The starting design is a 124-residue nanobody directed at a PPC domain-containing protein from the unclassified Parcubacteria group. All structures and outcomes here are computed predictions, and none comes from an assay.

Target sequence: MIVFKKGEDFIPALKRYFQKHKIKSASFFGLGGFLKAELAFYDLKTRKYNEKKFDGPFEVPSLVGNLAQAEGKDFMHIHAVLGKKNFQAFGGHLLSATVGGTLELTILPEAGLSRKLDKGTGLRLLNI

Starting nanobody: QVQLVESGGGLVQAGDSLRLACAASGITSSLYAMGWFRQAPGKEREYIARIKWREGIAYYADSVKGRYTISRDNAKNTAYLQMNSLKPEDTANYYCAARLQPYSGTSEELYDYWGQGTQVTVSS

Backbone model:
Amino acid sequence: MIVFKKGEDFIPALKRYFQKHKIKSASFFGLGGFLKAELAFYDLKTRKYNEKKFDGPFEVPSLVGNLAQAEGKDFMHIHAVLGKKNFQAFGGHLLSATVGGTLELTILPEAGLSRKLDKGTGLRLLNI
Amino acid sequence: QVQLVESGGGLVQAGDSLRLACAASGITSSLYAMGWFRQAPGKEREYIARIKWREGIAYYADSVKGRYTISRDNAKNTAYLQMNSLKPEDTANYYCAARLQPYSGTSEELYDYWGQGTQVTVSS
Repeated sequence: MIVFKKGEDFIPALKRYFQKHKIKSASFFGLGGFLKAELAFYDLKTRKYNEKKFDGPFEVPSLVGNLAQAEGKDFMHIHAVLGKKNFQAFGGHLLSATVGGTLELTILPEAGLSRKLDKGTGLRLLNI
Repeated sequence: QVQLVESGGGLVQAGDSLRLACAASGITSSLYAMGWFRQAPGKEREYIARIKWREGIAYYADSVKGRYTISRDNAKNTAYLQMNSLKPEDTANYYCAARLQPYSGTSEELYDYWGQGTQVTVSS
């Protein structure tokens, strides 16, 4: 279990954690809040990310992801759900986020996760 | 496996311009973005600019906005940093970097490949 504090830049902070602890493969999930986030939607026809910034605050009832190796580099794949104060929820591929009150992340060890470019989708898919 | 080599650094006078180049080799078509960082003596490395590799959309740190321009030439696999109206405060080692993933932050941890750096010195 790891905890991120209010105001942290979540994506680089998580990347620093994995590098510091020499973690190369993991599954992870968590909950908490964000002050702001940027999400993406991948259009399979155009192979483009539609990206949007969202000003919070938001509840984060669900965040899921994994860490794998792509071309020998850390590759984090993260999706999140964001809850508004009216309890409407939305989500997508997470590009960036600023931690709200807290973010609590459970990390499960994985062995040898890798990704390679899939020509059919244009995405780096898990090579299991 | 991308290798990055910077060039174009040197000694200049305040008010001068310089153009840095970053030549990329290897599998460059898979890059999401290229960027520039700098490190002044005794200071932490700071983000300057980035360019989305495919789209050519540029972003800048406030400290250099209006004075620096990032560009790329996909045919030469090269990114450029045009630096105008240089000040002594711009003296630093300048690093090129590249990333595979579509992160939107400015932190150096988001970059997967780094050059060795090129020194820029601006005298009064």

Residues are numbered sequentially along each chain, not by an antibody scheme. In the model, the nanobody binds mainly through CDR3. Its Gln101 and Tyr103 hydrogen-bond to the backbone of the target's Met76, while Pro102 rests on the target's Tyr49 and Ser104 pairs backbone to backbone with the target's Leu95. Further along, Ser107, Glu109 and Leu110 lie against a target helix carrying Pro12, Lys15 and Arg16, and Asp112 and Tyr113 meet the target's Lys73. CDR1 and CDR2 add polar contacts to the target's Arg124 and Glu51.

Each step makes one replacement in the incumbent, the best design so far, and is judged against it.

## Step 1: S107D

The S107D variant is probably indistinguishable from the incumbent in predicted binding. Ser107 in CDR3 sits against the target's Pro12. Aspartate keeps that contact and forms a salt bridge with the target's Arg16, but it also comes close to the target's Asp9. Attraction and repulsion may cancel, and serine stays.

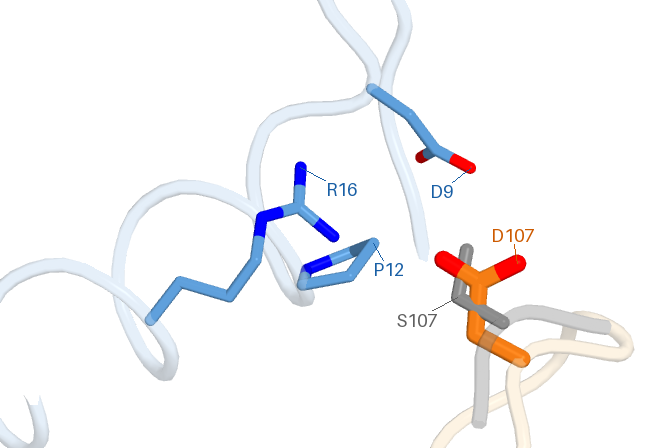
S107D beside the target's Asp9, Pro12 and Arg16, with the old side chain in gray, the new one in orange and target residues in blue. Throughout, dashed lines are the polar contacts of just the one model drawn; some don't hold up in repeat predictions, and the text doesn't count them.

## Step 2: S104Y

If the binder takes on S104Y, its engagement with the target will likely be preserved. Ser104 hydrogen-bonds to the target's Glu38 and Ser96. Tyrosine gives up both bonds, lies against the target's Glu38, Glu51 and Leu95, and hydrogen-bonds to Glu51. The backbone pairing with Leu95 survives. The trade appears even, so the incumbent stands.

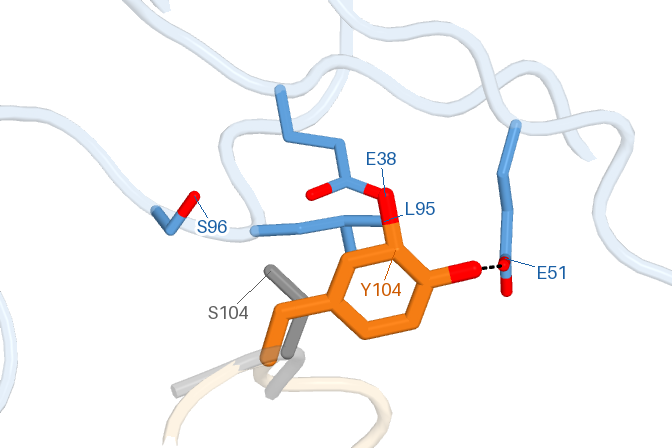
S104Y with the target's Glu38, Glu51, Leu95 and Ser96.

## Step 3: Y113D

From what the model says, Y113D likely has no effect on binding. Tyr113, at the end of CDR3, hydrogen-bonds to the target's Glu71 and leans on its Lys73. Aspartate exchanges these contacts for a salt bridge with Lys73, while the binder's Asp112 stops packing against that lysine. The charge pair seems to make up for the losses and no more. Tyrosine is retained.

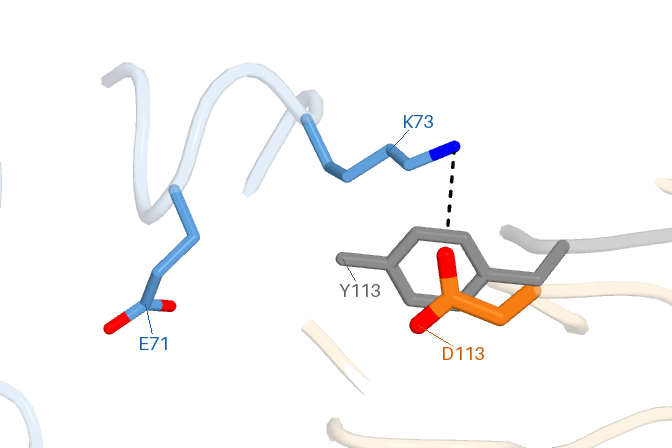
Y113D with the target's Glu71 and Lys73.

## Step 4: S30K

When S30K is introduced, the complex is predicted to be no different in strength. Ser30 in CDR1 hydrogen-bonds to the target's Arg124. Lysine stretches along the target's Leu117 and Arg124, with a backbone hydrogen bond to the latter. Placing one positive residue beside another may offset the added packing. The replacement is not kept.

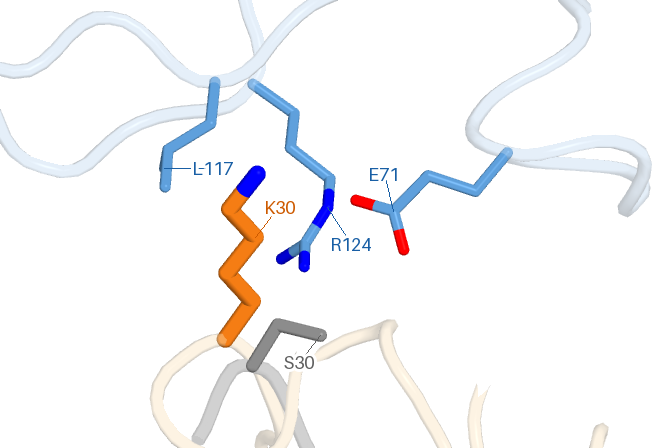
S30K near the target's Glu71, Leu117 and Arg124.

## Step 5: Q101H

The bottom line on Q101H is that predicted binding is unaffected. Gln101 in CDR3 lies against the target's Phe75 and hydrogen-bonds to the backbone of its Met76. Histidine does both and adds some packing on Met76. A polar side chain of similar reach can apparently do the same job, and glutamine remains.

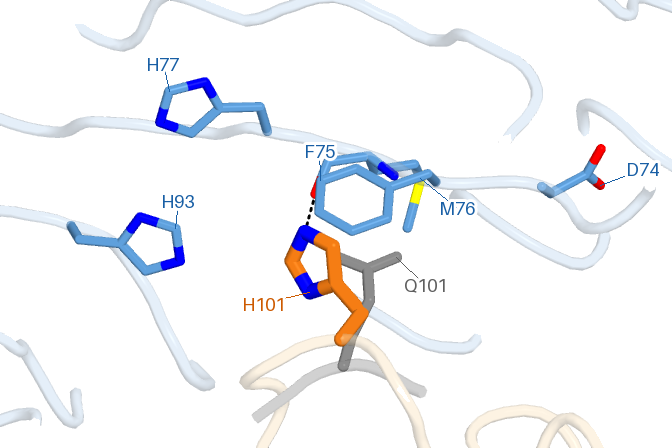
Q101H among the target's Asp74, Phe75, Met76, His77 and His93.

## Step 6: S104I

S104I likely makes the nanobody a tighter binder than the incumbent. Serine's hydrogen bonds to the target's Glu38 and Ser96 disappear. Isoleucine instead presses against Glu38 and Leu95 and keeps the backbone pairing with Leu95.

Tyrosine also touched those residues without a gain, so shape may matter as much as contact. Isoleucine is nonpolar and branched at its β-carbon, which favors the extended backbone used in strand pairing. S104I is carried forward into the new incumbent.

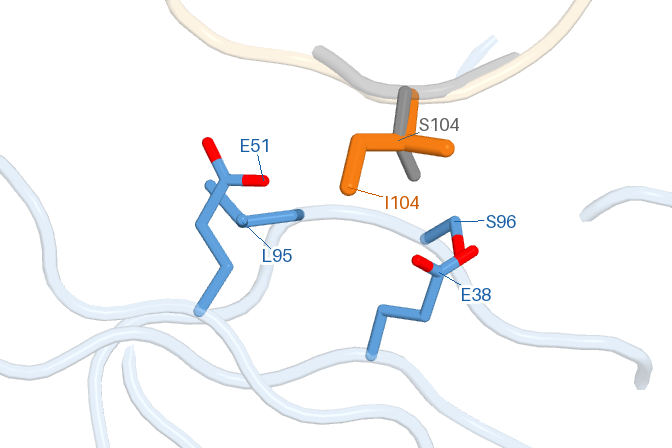
S104I with the target's Glu38, Glu51, Leu95 and Ser96.

## Step 7: Q101W

The Q101W variant is predicted to bind far more loosely than the incumbent. It cannot be placed on the target with confidence, so there are no new contacts to read. Glutamine and histidine both fit against the target's Phe75 while bonding to the Met76 backbone. Tryptophan's double ring may be too bulky to do so. Gln101 stays.

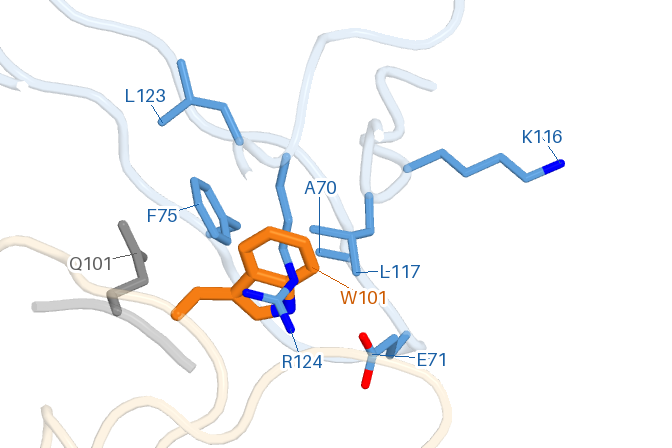
Q101W laid onto the earlier design's pose, near the target's Glu71, Phe75, Leu117 and Arg124.

## Step 8: Y113T

If the binder takes on Y113T, its engagement with the target will likely be severely impaired. No reliable pose emerges. Threonine may be too short to reproduce tyrosine's contacts with the target's Glu71 and Lys73, and it lacks the charge that let aspartate pair with Lys73. That is only a partial explanation for so large a drop. The incumbent keeps Tyr113.

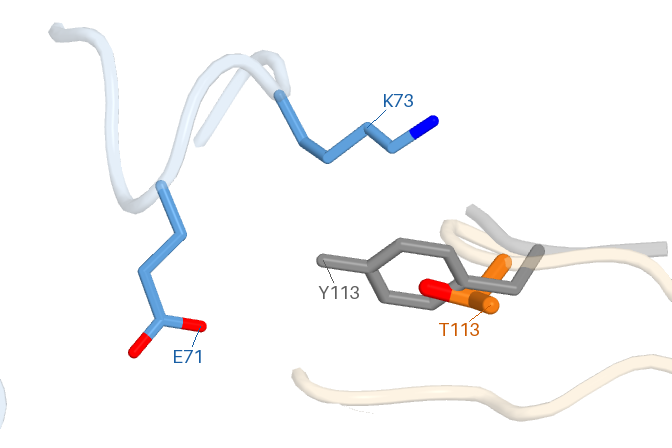
Y113T beside the target's Glu71 and Lys73.

## Step 9: Y103M

From what the model says, Y103M likely diminishes binding. In the incumbent, Tyr103 of CDR3 nestles among the target's Ile11, Met76 and Leu95 and hydrogen-bonds to the Met76 backbone. Methionine still touches Ile11 and Met76 but loses Leu95 and the hydrogen bond.

Elsewhere, the binder's Glu109 comes away from the target's Pro12, and new contacts from the binder's Lys52, Glu55 and Pro102 do not make up the difference. A slim, flexible chain probably fills this hydrophobic site less well than a ring. Methionine is set aside.

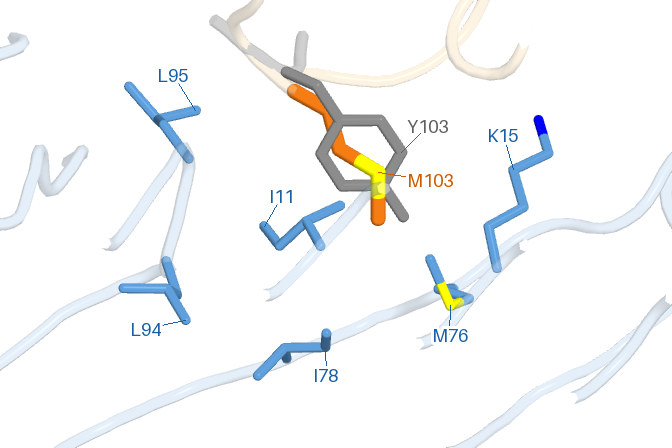
Y103M among the target's Ile11, Lys15, Met76, Ile78, Leu94 and Leu95.

## Step 10: Y103W

When Y103W is introduced, the complex is predicted to be tighter. Tryptophan keeps tyrosine's packing against the target's Ile11, Met76 and Leu95 and extends it to Lys15. The binder's Glu109 also settles against Lys15, and its Arg54 in CDR2 gains contacts with the target's Lys48 and the backbone of Thr46.

Like methionine, tryptophan loses the hydrogen bond to Met76, which suggests that filling the site with a broad ring matters more than that bond. Y103W joins S104I in the incumbent.

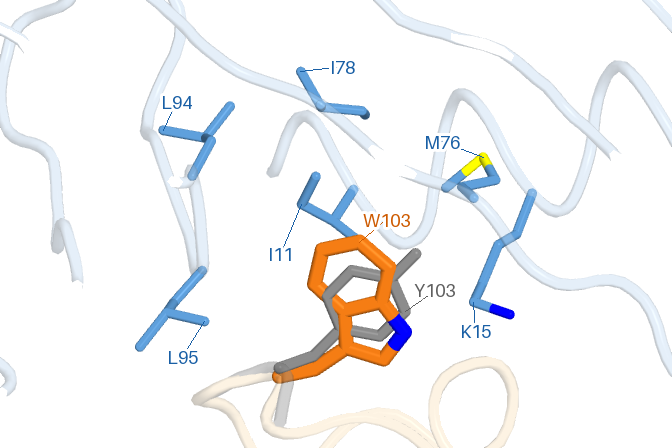
Y103W among the target's Ile11, Lys15, Met76, Ile78, Leu94 and Leu95.

## Step 11: L110E

The bottom line on L110E is much poorer predicted binding, with no trustworthy pose. Leu110 in CDR3 covers Ile11 and Pro12 on the target's helix. Glutamate would put a charge against this nonpolar patch, probably at a high cost in lost hydration, even with the target's Lys15 nearby. Leucine is retained.

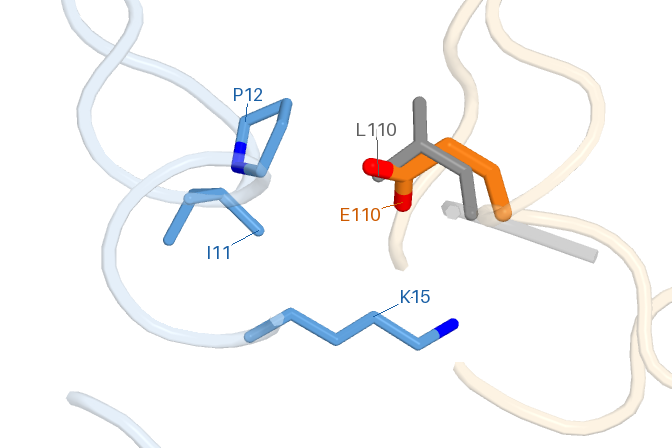
L110E near the target's Ile11, Pro12 and Lys15.

## Step 12: D112G

D112G likely makes the nanobody a looser binder than the incumbent. Asp112 in CDR3 packs against the target's Lys73 and holds it through a backbone hydrogen bond. Glycine keeps only the bond. The binder's Arg54 also lets go of the target's Thr46, while the binder's Ile27 gains a contact with the target's Glu71.

Glycine may make the loop more flexible, and it removes a negative charge near the target's Lys15 and Lys73. Aspartate stays.

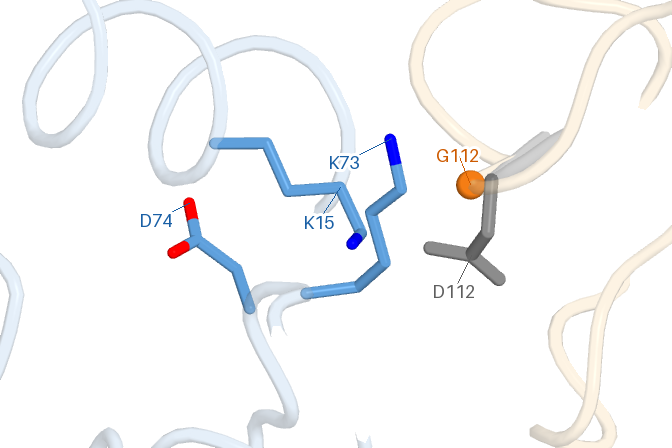
D112G with the target's Lys15, Lys73 and Asp74.

## Step 13: P102G

The P102G variant is expected to bind far more loosely than the incumbent, and its position on the target is left uncertain. Pro102 lies against the target's Tyr49 and Leu95, and its ring restrains the backbone between the binder's Gln101 and Trp103. Glycine offers neither packing surface nor rigidity, and either loss could be responsible. The incumbent is unchanged.

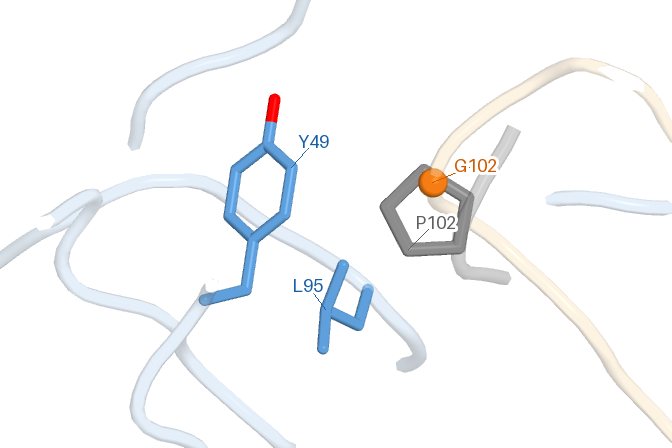
P102G laid onto the earlier design's pose, beside the target's Tyr49 and Leu95.

## Step 14: I104V

If the binder takes on I104V, its engagement with the target will likely be preserved. Valine keeps isoleucine's packing against the target's Glu38 and Leu95, keeps the backbone pairing, and also touches the target's Ser96. The binder's Tyr113 loses its hydrogen bond to the target's Glu71 at no evident net cost. The result fits a preference for a nonpolar, β-branched residue at 104. With nothing gained, isoleucine remains.

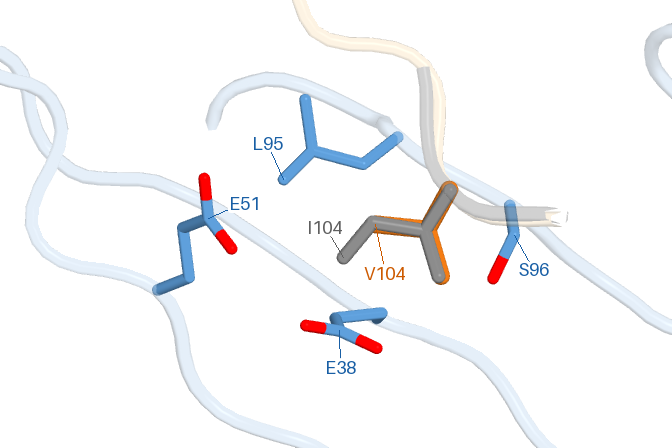
I104V with the target's Glu38, Glu51, Leu95 and Ser96.

## Step 15: L110N

From what the model says, L110N likely diminishes binding sharply. No dependable pose is found. Asparagine is uncharged and close to leucine in size, yet it fares badly, as glutamate did. Charge alone therefore seems not to be the problem: the target's Ile11 and Pro12 appear to need a hydrophobic partner. Leu110 stays.

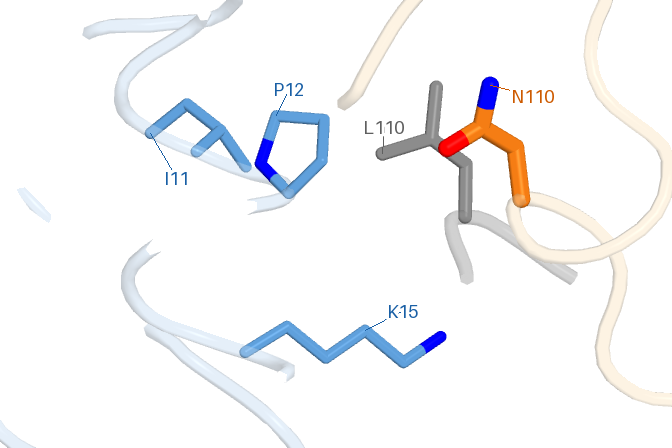
L110N near the target's Ile11, Pro12 and Lys15.

## Step 16: S30E

When S30E is introduced, the complex is predicted to be about as tight as before. Glutamate trades serine's hydrogen bonds to the target's Arg124 for a salt bridge and packs against Leu117 and Arg124, but it also approaches the target's like-charged Glu71. The binder's Arg54 loses contacts with the target's Thr46 and Lys48, and the binder's Tyr113 loses the bond to Glu71.

Since neither lysine nor glutamate changes the outcome, position 30 looks permissive. Serine is kept.

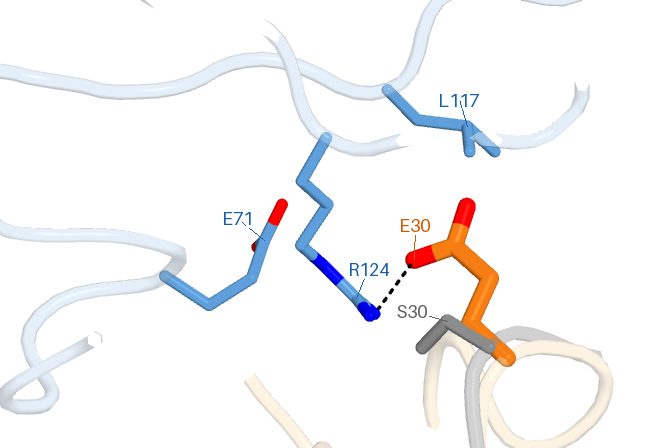
S30E near the target's Glu71, Leu117 and Arg124.

## Step 17: Y32M

The bottom line on Y32M is that predicted binding is unaffected. Tyr32 in CDR1 hydrogen-bonded to the target's Glu51 in the starting design, but in the incumbent it only grazes the target's Tyr49. Methionine sits more fully against Tyr49, a contact apparently too peripheral to matter. Tyrosine remains.

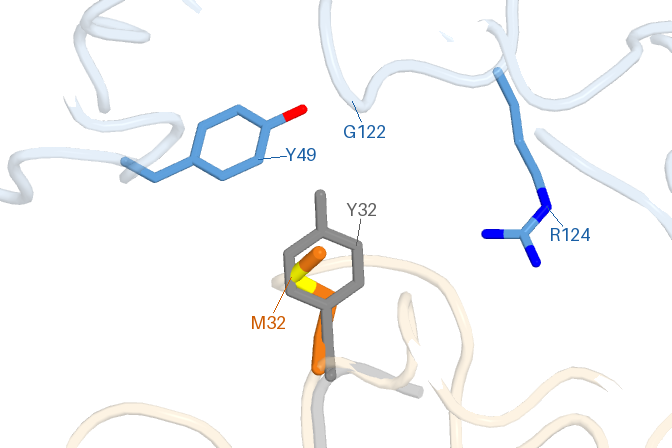
Y32M with the target's Tyr49, Gly122 and Arg124.

## What this target wants

The best design carries Y103W+S104I. It is predicted to bind far better than the starting nanobody, although its modelled interface is only moderately confident.

Final nanobody: QVQLVESGGGLVQAGDSLRLACAASGITSSLYAMGWFRQAPGKEREYIARIKWREGIAYYADSVKGRYTISRDNAKNTAYLQMNSLKPEDTANYYCAARLQPWIGTSEELYDYWGQGTQVTVSS

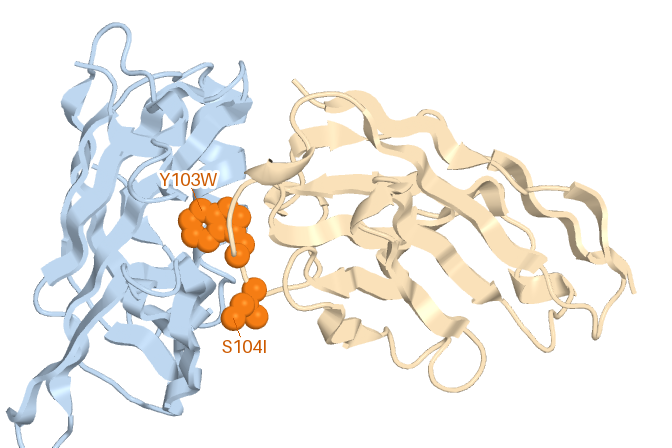
The whole final complex, with the target in pale blue, the binder in pale orange and the side chains that differ from the start as orange spheres.

The predictions favor a well-packed CDR3, and both gains appear to come from better nonpolar contact at the expense of side-chain hydrogen bonds. Binder position 103 does best with a large aromatic, tryptophan, against the target's Ile11, Lys15, Met76 and Leu95. Position 104 suits isoleucine or valine, with its backbone paired to the target's Leu95.

Around these, the predictions favor proline at 102 against the target's Tyr49, leucine at 110 over its Ile11 and Pro12, and glutamine or histidine at 101 to bond with its Met76 backbone. Next to the target's Lys73, they favor aspartate at 112 and tyrosine or aspartate at 113.

The changes to avoid, on this computed evidence, are tryptophan at 101, glycine at 102 or 112, methionine at 103, polar or charged residues at 110, and threonine at 113. Binder positions 30, 32 and 107 tolerate the replacements tried but gain nothing from them. New salt bridges bring no predicted benefit either, perhaps because the target's acidic and basic residues lie so close together at the edges of the site.